Reshaping an antibody against corrinoid adenosyltransferase

The target is corrinoid adenosyltransferase from an Elusimicrobiota bacterium. The site spans several helices and neighbouring loops, where arginines mingle with acidic and hydrophobic side chains. Nothing here has been measured: the structures and all effects on binding are a model's predictions.

Target sequence: MKTRLGKGDDGTTRLADGTRVRKSDPRVAACGELDELNCRLGAARAALPRRLRGLSRSLLRIQTELFEIGGRKPPPGRFVRALELELRAMQTALPSLEGFVLPGGRRASVELHLARSACRRAERAAAALSRPAPGALPYLNRLSDWLFAAARRAS

Starting antibody Fv: VH: EVQLVESGGGLVQPGGSLRLSCAASGFTFNKFGIHWVRQAPGKGLEWVASIRPRSGRTSYADSVKGRFTISADTSKNTAYLQMNSLRAEDTAVYYCARNWFIITHDGYYRDHPLDYWGQGTLVTVSS VL: DIQMTQSPSSLSASVGDRVTITCRASQSISDYLAWYQQKPGKAPKLLIYSTYILESGVPSRFSGSRSGTDFTLTISSLQPEDFATYYCQQSDSGLFTFGQGTKVEIK

Co-folded model of the target and the binder:
Amino acid sequence: MKTRLGKGDDGTTRLADGTRVRKSDPRVAACGELDELNCRLGAARAALPRRLRGLSRSLLRIQTELFEIGGRKPPPGRFVRALELELRAMQTALPSLEGFVLPGGRRASVELHLARSACRRAERAAAALSRPAPGALPYLNRLSDWLFAAARRAS
Amino acid sequence: EVQLVESGGGLVQPGGSLRLSCAASGFTFNKFGIHWVRQAPGKGLEWVASIRPRSGRTSYADSVKGRFTISADTSKNTAYLQMNSLRAEDTAVYYCARNWFIITHDGYYRDHPLDYWGQGTLVTVSS
Amino acid sequence: DIQMTQSPSSLSASVGDRVTITCRASQSISDYLAWYQQKPGKAPKLLIYSTYILESGVPSRFSGSRSGTDFTLTISSLQPEDFATYYCQQSDSGLFTFGQGTKVEIK
Repeated sequence: MKTRLGKGDDGTTRLADGTRVRKSDPRVAACGELDELNCRLGAARAALPRRLRGLSRSLLRIQTELFEIGGRKPPPGRFVRALELELRAMQTALPSLEGFVLPGGRRASVELHLARSACRRAERAAAALSRPAPGALPYLNRLSDWLFAAARRAS
Repeated sequence: EVQLVESGGGLVQPGGSLRLSCAASGFTFNKFGIHWVRQAPGKGLEWVASIRPRSGRTSYADSVKGRFTISADTSKNTAYLQMNSLRAEDTAVYYCARNWFIITHDGYYRDHPLDYWGQGTLVTVSS
Repeated sequence: DIQMTQSPSSLSASVGDRVTITCRASQSISDYLAWYQQKPGKAPKLLIYSTYILESGVPSRFSGSRSGTDFTLTISSLQPEDFATYYCQQSDSGLFTFGQGTKVEIK
């Protein structure tokens, strides 16, 4: 969401489609949550070790996909498919889960857990909309699982 | 290549017992769930039972609880369905199938659908 | 218990036709719905998972969609190899439930 200098002084802003709404509008909140999620992904990328360059490339792709979703474009099915294929590959390589996972340890893992938490919040904000972009909720739900697996891989 | 090969089907009298086997190859057996799904002649699919071989966790359809037992031997990459107290309505082709499961962001498991199926083995329960 | 109600139970169609099959869940299942194809004498084959996602090797003429608890499988231009029975399926808490099936027959 972008406004000219001084345009937001009356408690309103514009959505990507040009519609003027109050800053308290749920659609503004959802855009804000997607923006924070994208920032968290950037922080996670900055913390990744060189051995996880493949994960860094995946995060960059996901940041691009989230930008499109923030512009209210419906994510195509290939976005979810890519997440699910990567999730399957990561979970196949990871040990079985033997109990509750506490976020902690290496910085990249902590950042990915923070991104997972932001993703859950973004999903709730998108779910609160009367007309969410088609496919956005499945994408965010899958991304939360993906980020959990990625955080385990980075630990 | 992934393979699931069922065996042990045949003709059995009501009240009798039968043990089905599902031999798996081409994948890491204990990372997948193994399922039995049956199909009576001319009818639809009915899920019967599942096992997660690593943990030993099992689930059963209400129609078979107390009569059927699913088990697995990870050293042989084989799952079994022990069927006791068989009834005419148990007559079906029994398929072995596998699924992958997703560890959700909450640390719980969610089942993916059945991505690979065996050829089936026929069980006929008749006097 | 979640019930899956498929419709129609059967339909007749010609090669090239657009075919739609619906499946209604008795309660919300989010997008965790799968479609299977079964040809006579063969095991079922996973076609679509997560409502929208084609399994590897599945032709692009197949697609899935959702409106609330109503799910639709669409075949945009029916081919001779698509004459089969189609099943929807969901899982909840480790329990799997199939719809009763829809048979697609040649007209």

Numbering runs sequentially along each chain. Antibody residues are marked VH or VL, and unmarked residues belong to the target. Each variant is built on the incumbent, the best design so far, and compared with it.

What does phenylalanine in place of VH His105, in CDR-H3, do? The variant ranks better and becomes the incumbent. Histidine lies against Arg116, Arg120 and Ser144 and hydrogen-bonds to Arg120, whereas phenylalanine settles among Pro103, His113, Arg116 and Phe148. This pocket seems to suit a nonpolar ring, even though VH Ile103 loses contact with Gln91 and Phe148.

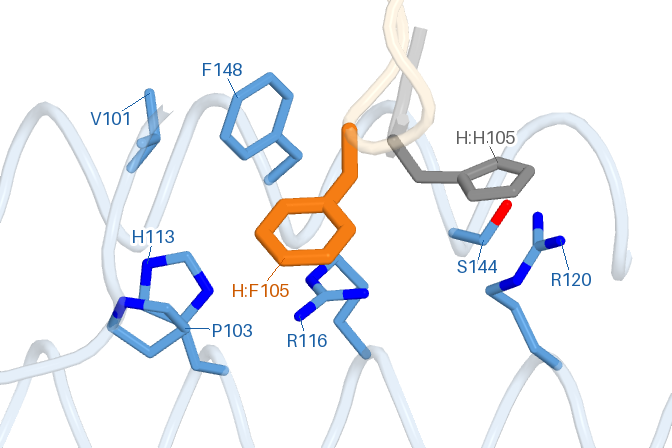
Phenylalanine (orange) in place of VH His105 (gray), with target residues including Pro103, His113, Arg116 and Phe148 in blue. Only one of the repeated predictions is pictured each time, with dashes for its possible hydrogen bonds; some don't hold up in repeat predictions, and the text doesn't count them.

What about leucine in place of VH Arg98, glycine in place of VH Thr104 and threonine in place of VL Tyr32? This variant is predicted to bind more weakly. Leucine removes a positive charge near Arg88, and glycine still only grazes Asp145 and Phe148. The tyrosine's contacts with Asn141 and Arg142 vanish and the pose shifts, perhaps outweighing any relief from repulsion.

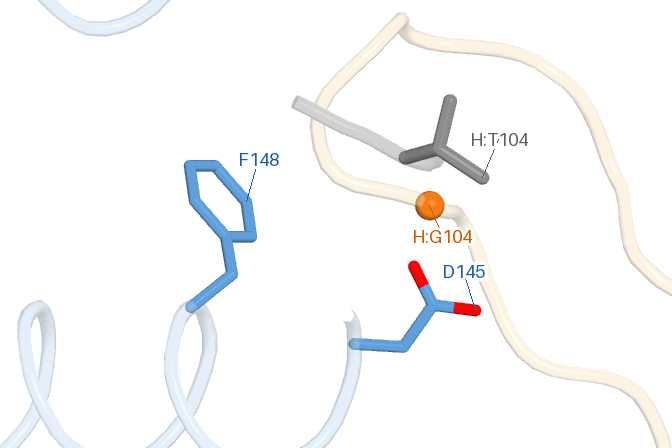
Glycine in place of VH Thr104, near Asp145 and Phe148.

How does the design fare with phenylalanine in place of VH Trp100 and glutamine in place of VH Ile103? It is expected to be a stronger binder, and both CDR-H3 mutations are kept. The smaller ring retains Arg88 and adds Gln91. Glutamine preserves the contact with Leu97 and hydrogen-bonds to that residue's backbone, which an isoleucine side chain cannot do. The main chain at VH 101 and 103 also bonds to Gln91. Either mutation could account for the gain.

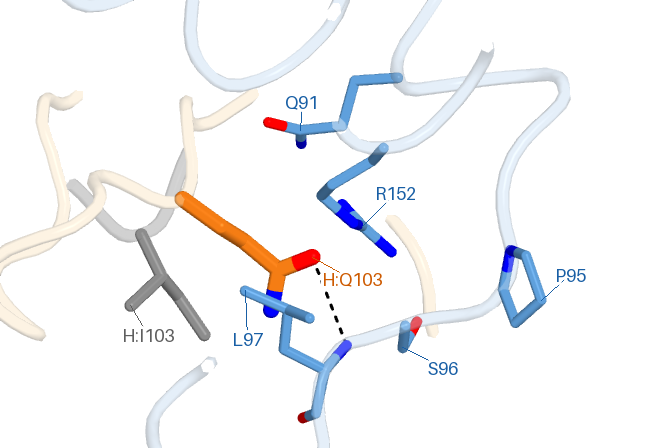
Glutamine in place of VH Ile103, with Gln91, Pro95, Ser96 and Leu97.

What follows from valine in place of VH Gln103 and histidine in place of VH Arg110? The pair is inferior by the score. Valine touches Leu97 but cannot bond to its backbone, and histidine gives up the arginine's salt bridges to Glu84 and Asp145. Both losses plausibly matter.

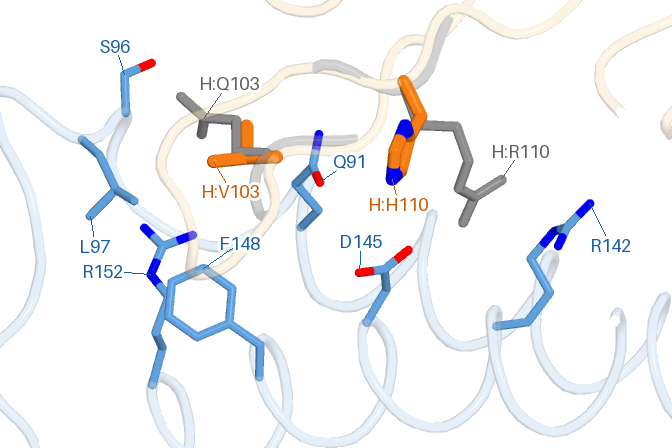
Valine in place of VH Gln103 and histidine in place of VH Arg110, with Gln91, Leu97, Arg142 and Asp145.

What if we put tryptophan in place of VH Phe100, proline in place of VH Gln103 and serine in place of VH Asp106? The result ranks worse. Tryptophan extends to Glu84 and Leu87, but proline loses the hydrogen bonds to Gln91 and Leu97, and serine loses the salt bridge to Arg120. Broader packing apparently does not repay those polar contacts.

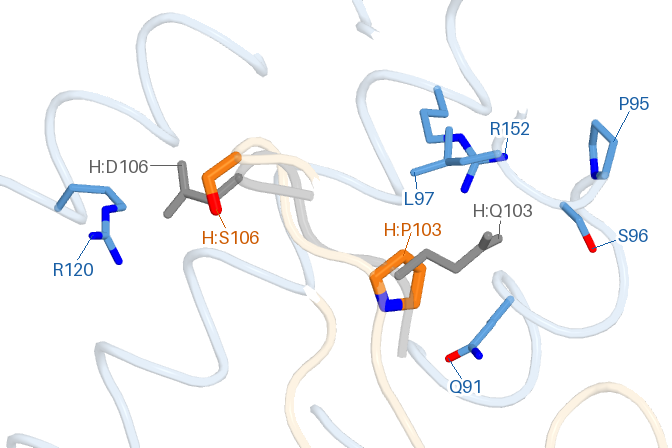
Proline in place of VH Gln103 and serine in place of VH Asp106, with Gln91, Leu97 and Arg120.

How about lysine in place of VH Arg54, leucine in place of VH Gln103 and histidine in place of VL Asp31? A weaker binder is expected. CDR-H2 loses its salt bridge to Glu98, and CDR-L1 its bridge to Arg142. Leucine reaches Phe148 but forfeits the bond to the Leu97 backbone, so each mutation removes a polar link.

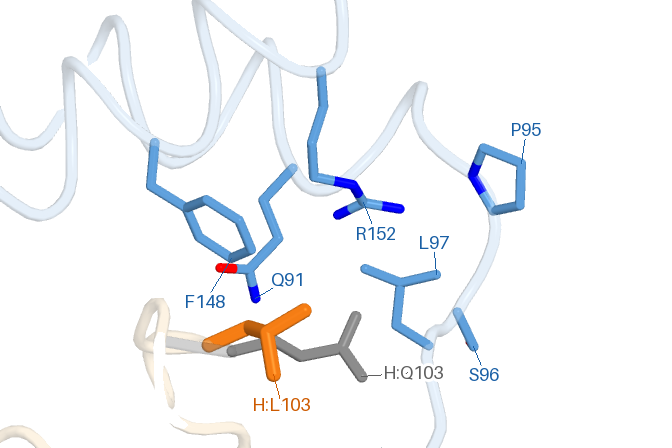
Leucine in place of VH Gln103, with Gln91, Leu97 and Phe148.

What comes of asparagine in place of both VH Thr104 and VH Asp115, with phenylalanine in place of VL Tyr32? The variant ranks far worse, and its position on the target is too uncertain for new contacts to explain why. In the incumbent, the aspartate pairs with Arg88 and the tyrosine bonds to Asn141, so the missing charge and hydroxyl are possible causes.

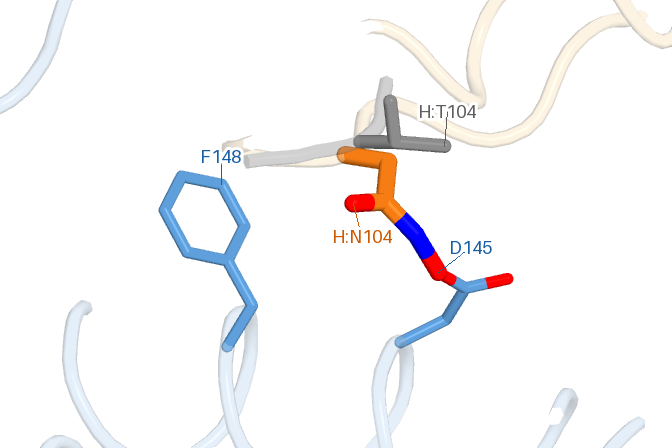
Asparagine in place of VH Thr104, with Asp145 and Phe148.

Where do serine in place of VH Gly107 and threonine in place of the framework residue VL Tyr49 leave the design? It is inferior by the score. Serine gains a faint contact with the target's Phe100, while the tyrosine's marginal touch on Leu85 disappears. These contacts do not explain the result.

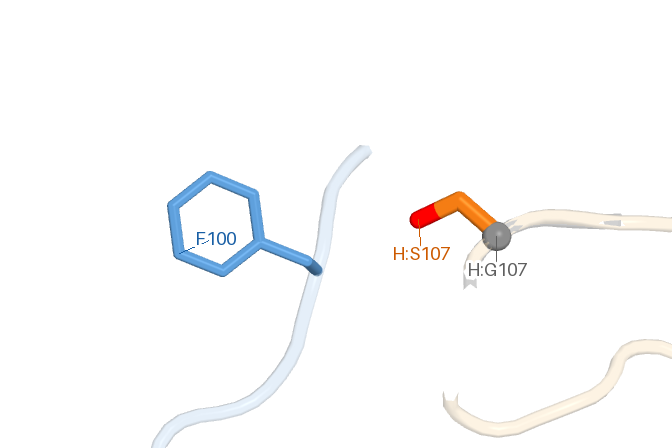
Serine in place of VH Gly107, near the target's Phe100.

What happens with tryptophan in place of VH Phe100 and phenylalanine in place of VL Tyr52? Binding is predicted to be weaker. Tryptophan stays on Arg88 but trades Gln91 for Leu87, and VH His112 loses its hydrogen bond to Glu84. The new CDR-L2 phenylalanine only brushes Pro138. The bulkier ring may be unsettling CDR-H3.

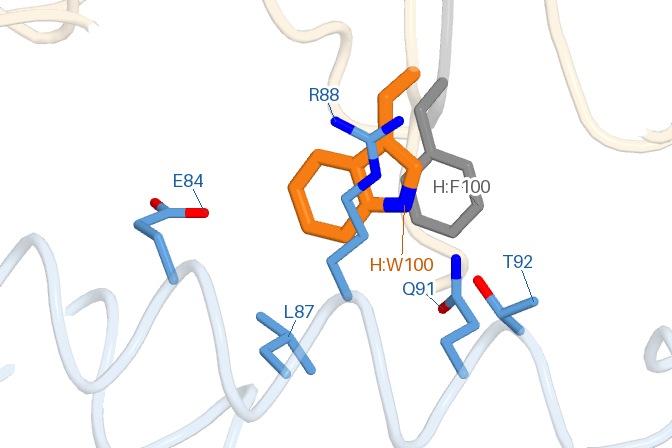
Tryptophan in place of VH Phe100, with Glu84, Leu87, Arg88 and Gln91.

And tryptophan in place of VH Phe100, histidine in place of VH Phe105 and serine in place of VH Asp106? This is expected to be a much weaker binder. Tryptophan again leaves Gln91, histidine bonds to Arg116 but lets go of Pro103 and His113, and the salt bridge to Arg120 is gone. The result fits the pocket's apparent preference for phenylalanine, though all three mutations may contribute.

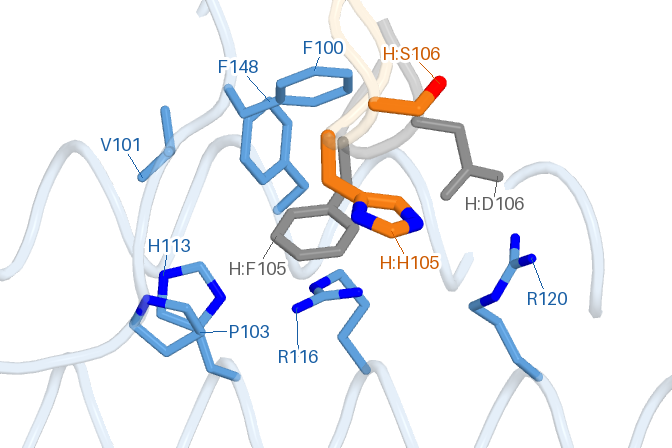
Histidine in place of VH Phe105 and serine in place of VH Asp106, with Pro103, His113, Arg116, Arg120 and Phe148.

What does tyrosine in place of both VH Phe100 and VL Ser50 bring? The design ranks worse. The VH tyrosine bonds to Glu84 but no longer rests on Gln91. The VL tyrosine leans on Glu84 and Arg142, without the serine's hydrogen bond to that arginine. The new contacts seem worth less than the old.

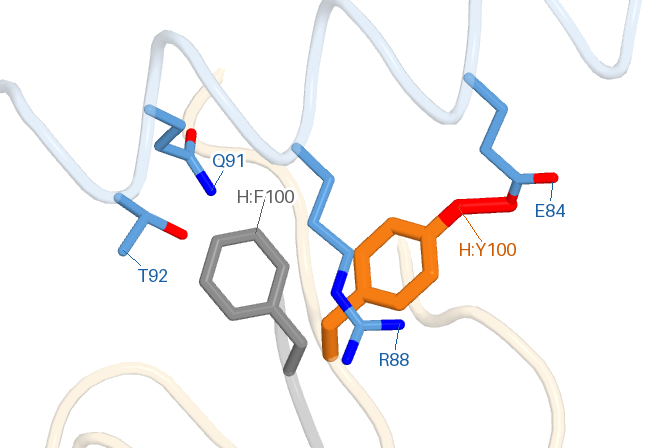
Tyrosine in place of VH Phe100, with Glu84, Arg88 and Gln91.

What about tyrosine in place of both VH Lys31 and VH Phe100? This variant is far inferior by the score. In CDR-H1, the lysine's hydrogen bonds to the backbone of Thr92 and Leu94 give way to simple contact with Thr92. VH Tyr100 bonds to the Arg88 backbone but again misses Gln91. Lysine's amino group probably suits the carbonyls at this helix end better than a ring does.

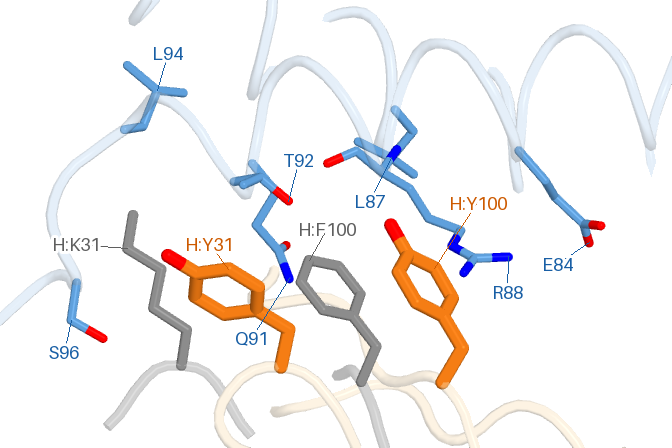
Tyrosines in place of VH Lys31 and VH Phe100, with Arg88, Gln91, Thr92 and Leu94.

How do leucine in place of VH Phe32 and serine in place of VH Gln103 turn out? The variant is predicted to bind much more weakly. Leucine loses a light touch on Arg88. Serine keeps the main-chain bond to Gln91 but appears too short to reach Leu97, and VH Arg54 parts from Ser96 and Glu98 on the same target loop.

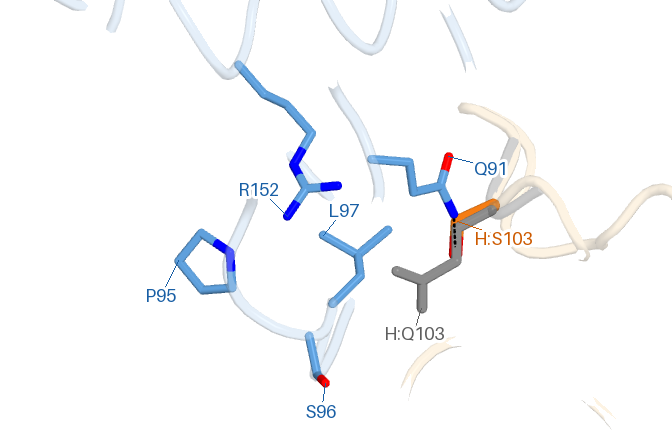
Serine in place of VH Gln103, with Gln91, Ser96 and Leu97.

What of proline in place of VH Gln103, histidine in place of VH Arg110 and tryptophan in place of VH His112? Together they rank far worse. Tryptophan exchanges a hydrogen bond to Glu84 for broad contact with Glu84, Leu87, Arg88 and Arg142. Proline drops the bonds to Gln91 and Leu97, and histidine offers only a hydrogen bond to Asp145 where arginine makes salt bridges. Bulk again seems a poor substitute for polar pairing.

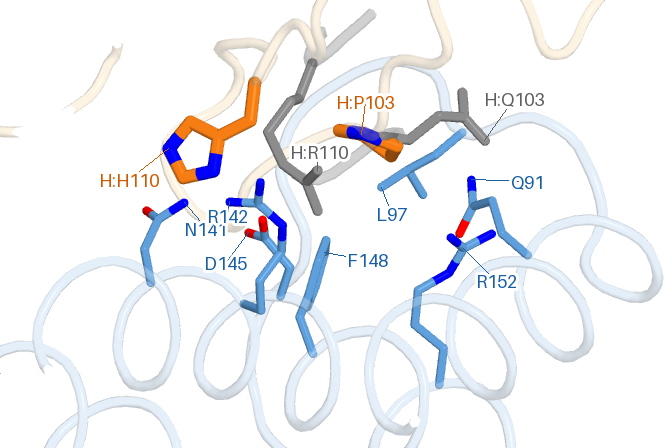
Proline in place of VH Gln103 and histidine in place of VH Arg110, with Gln91, Leu97, Arg142 and Asp145.

What results from tryptophan in place of VH Phe32, serine in place of VL Thr51 and valine in place of VL Ile53? The variant is predicted to bind more tightly and becomes the incumbent. Tryptophan rests against Arg88, which phenylalanine only grazes. Valine keeps Val80 and Arg81 and adds Gly77, while serine, like threonine, makes no lasting contact. Between them, VL Tyr52 now meets Gly77, Gly135 and Pro138. Smaller side chains may let CDR-L2 sit closer, offsetting lost hydrogen bonds to Glu84, Thr92 and Asn141, but no single mutation can claim the credit.

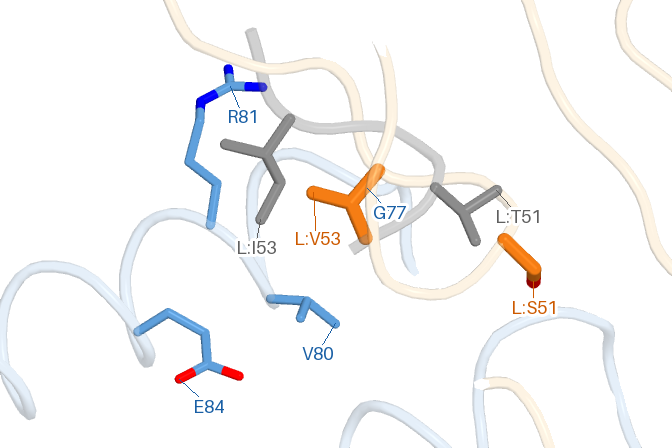
Valine in place of VL Ile53 and serine in place of VL Thr51, with Gly77, Val80, Arg81 and Glu84.

What does tryptophan in place of VH Phe100 do by itself? It ranks worse. The ring keeps Arg88 and Gln91 and adds Thr92, but the salt bridges from VH Arg110 to Glu84 and from VL Asp31 to Arg142 break. Losing Gln91 therefore cannot be the whole explanation at this position; extra bulk may disturb the surrounding interface.

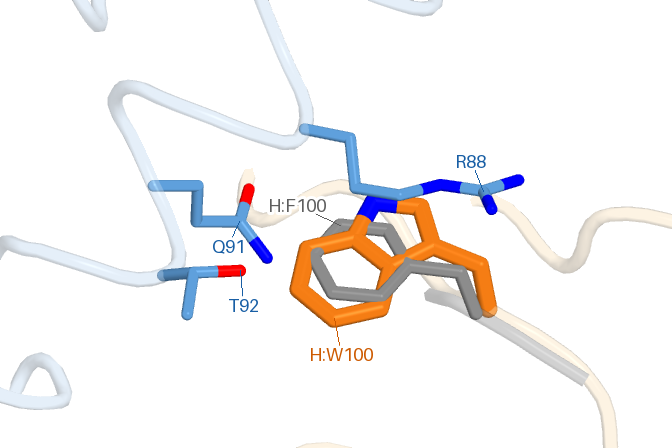
Tryptophan in place of VH Phe100, with Arg88, Gln91 and Thr92.

The best design overall carries VH Trp32, VH Phe100, VH Gln103, VH Phe105, VL Ser51 and VL Val53. It ranks far better than the start, and its interface is predicted with confidence.

Final sequence: VH: EVQLVESGGGLVQPGGSLRLSCAASGFTFNKWGIHWVRQAPGKGLEWVASIRPRSGRTSYADSVKGRFTISADTSKNTAYLQMNSLRAEDTAVYYCARNFFIQTFDGYYRDHPLDYWGQGTLVTVSS VL: DIQMTQSPSSLSASVGDRVTITCRASQSISDYLAWYQQKPGKAPKLLIYSSYVLESGVPSRFSGSRSGTDFTLTISSLQPEDFATYYCQQSDSGLFTFGQGTKVEIK

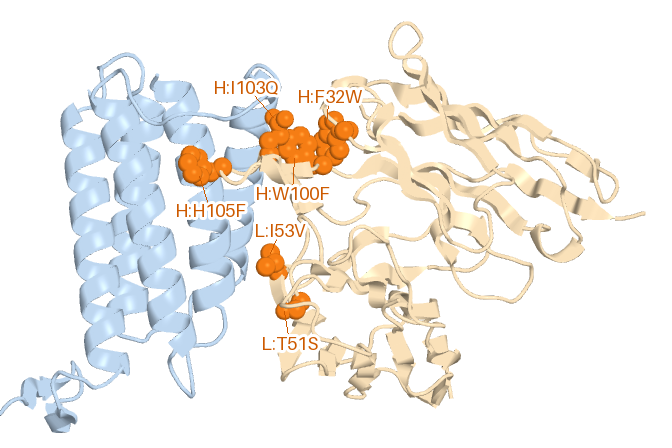
The final complex, with the target pale blue, the antibody pale orange and side chains that differ from the start as orange spheres.

The predictions favor an interface centred on CDR-H3. The clearest preferences are phenylalanine over histidine at VH 105, in the pocket by Pro103 and Phe148, and phenylalanine over tryptophan at VH 100, against Arg88 and Gln91. Combined mutations give less direct support for glutamine at VH 103 to reach the Leu97 backbone, lysine at VH 31, a broad ring at VH 32 and small side chains flanking VL Tyr52. They also favor keeping the charge pairs: VH Arg54 with Glu98, VH Asp106 with Arg120, VH Arg110 with Glu84 and Asp145, VH Asp115 with Arg88, and VL Asp31 with Arg142. They argue against enlarging the ring at VH 100, putting a short or nonpolar residue at VH 103, and surrendering salt bridges for extra packing.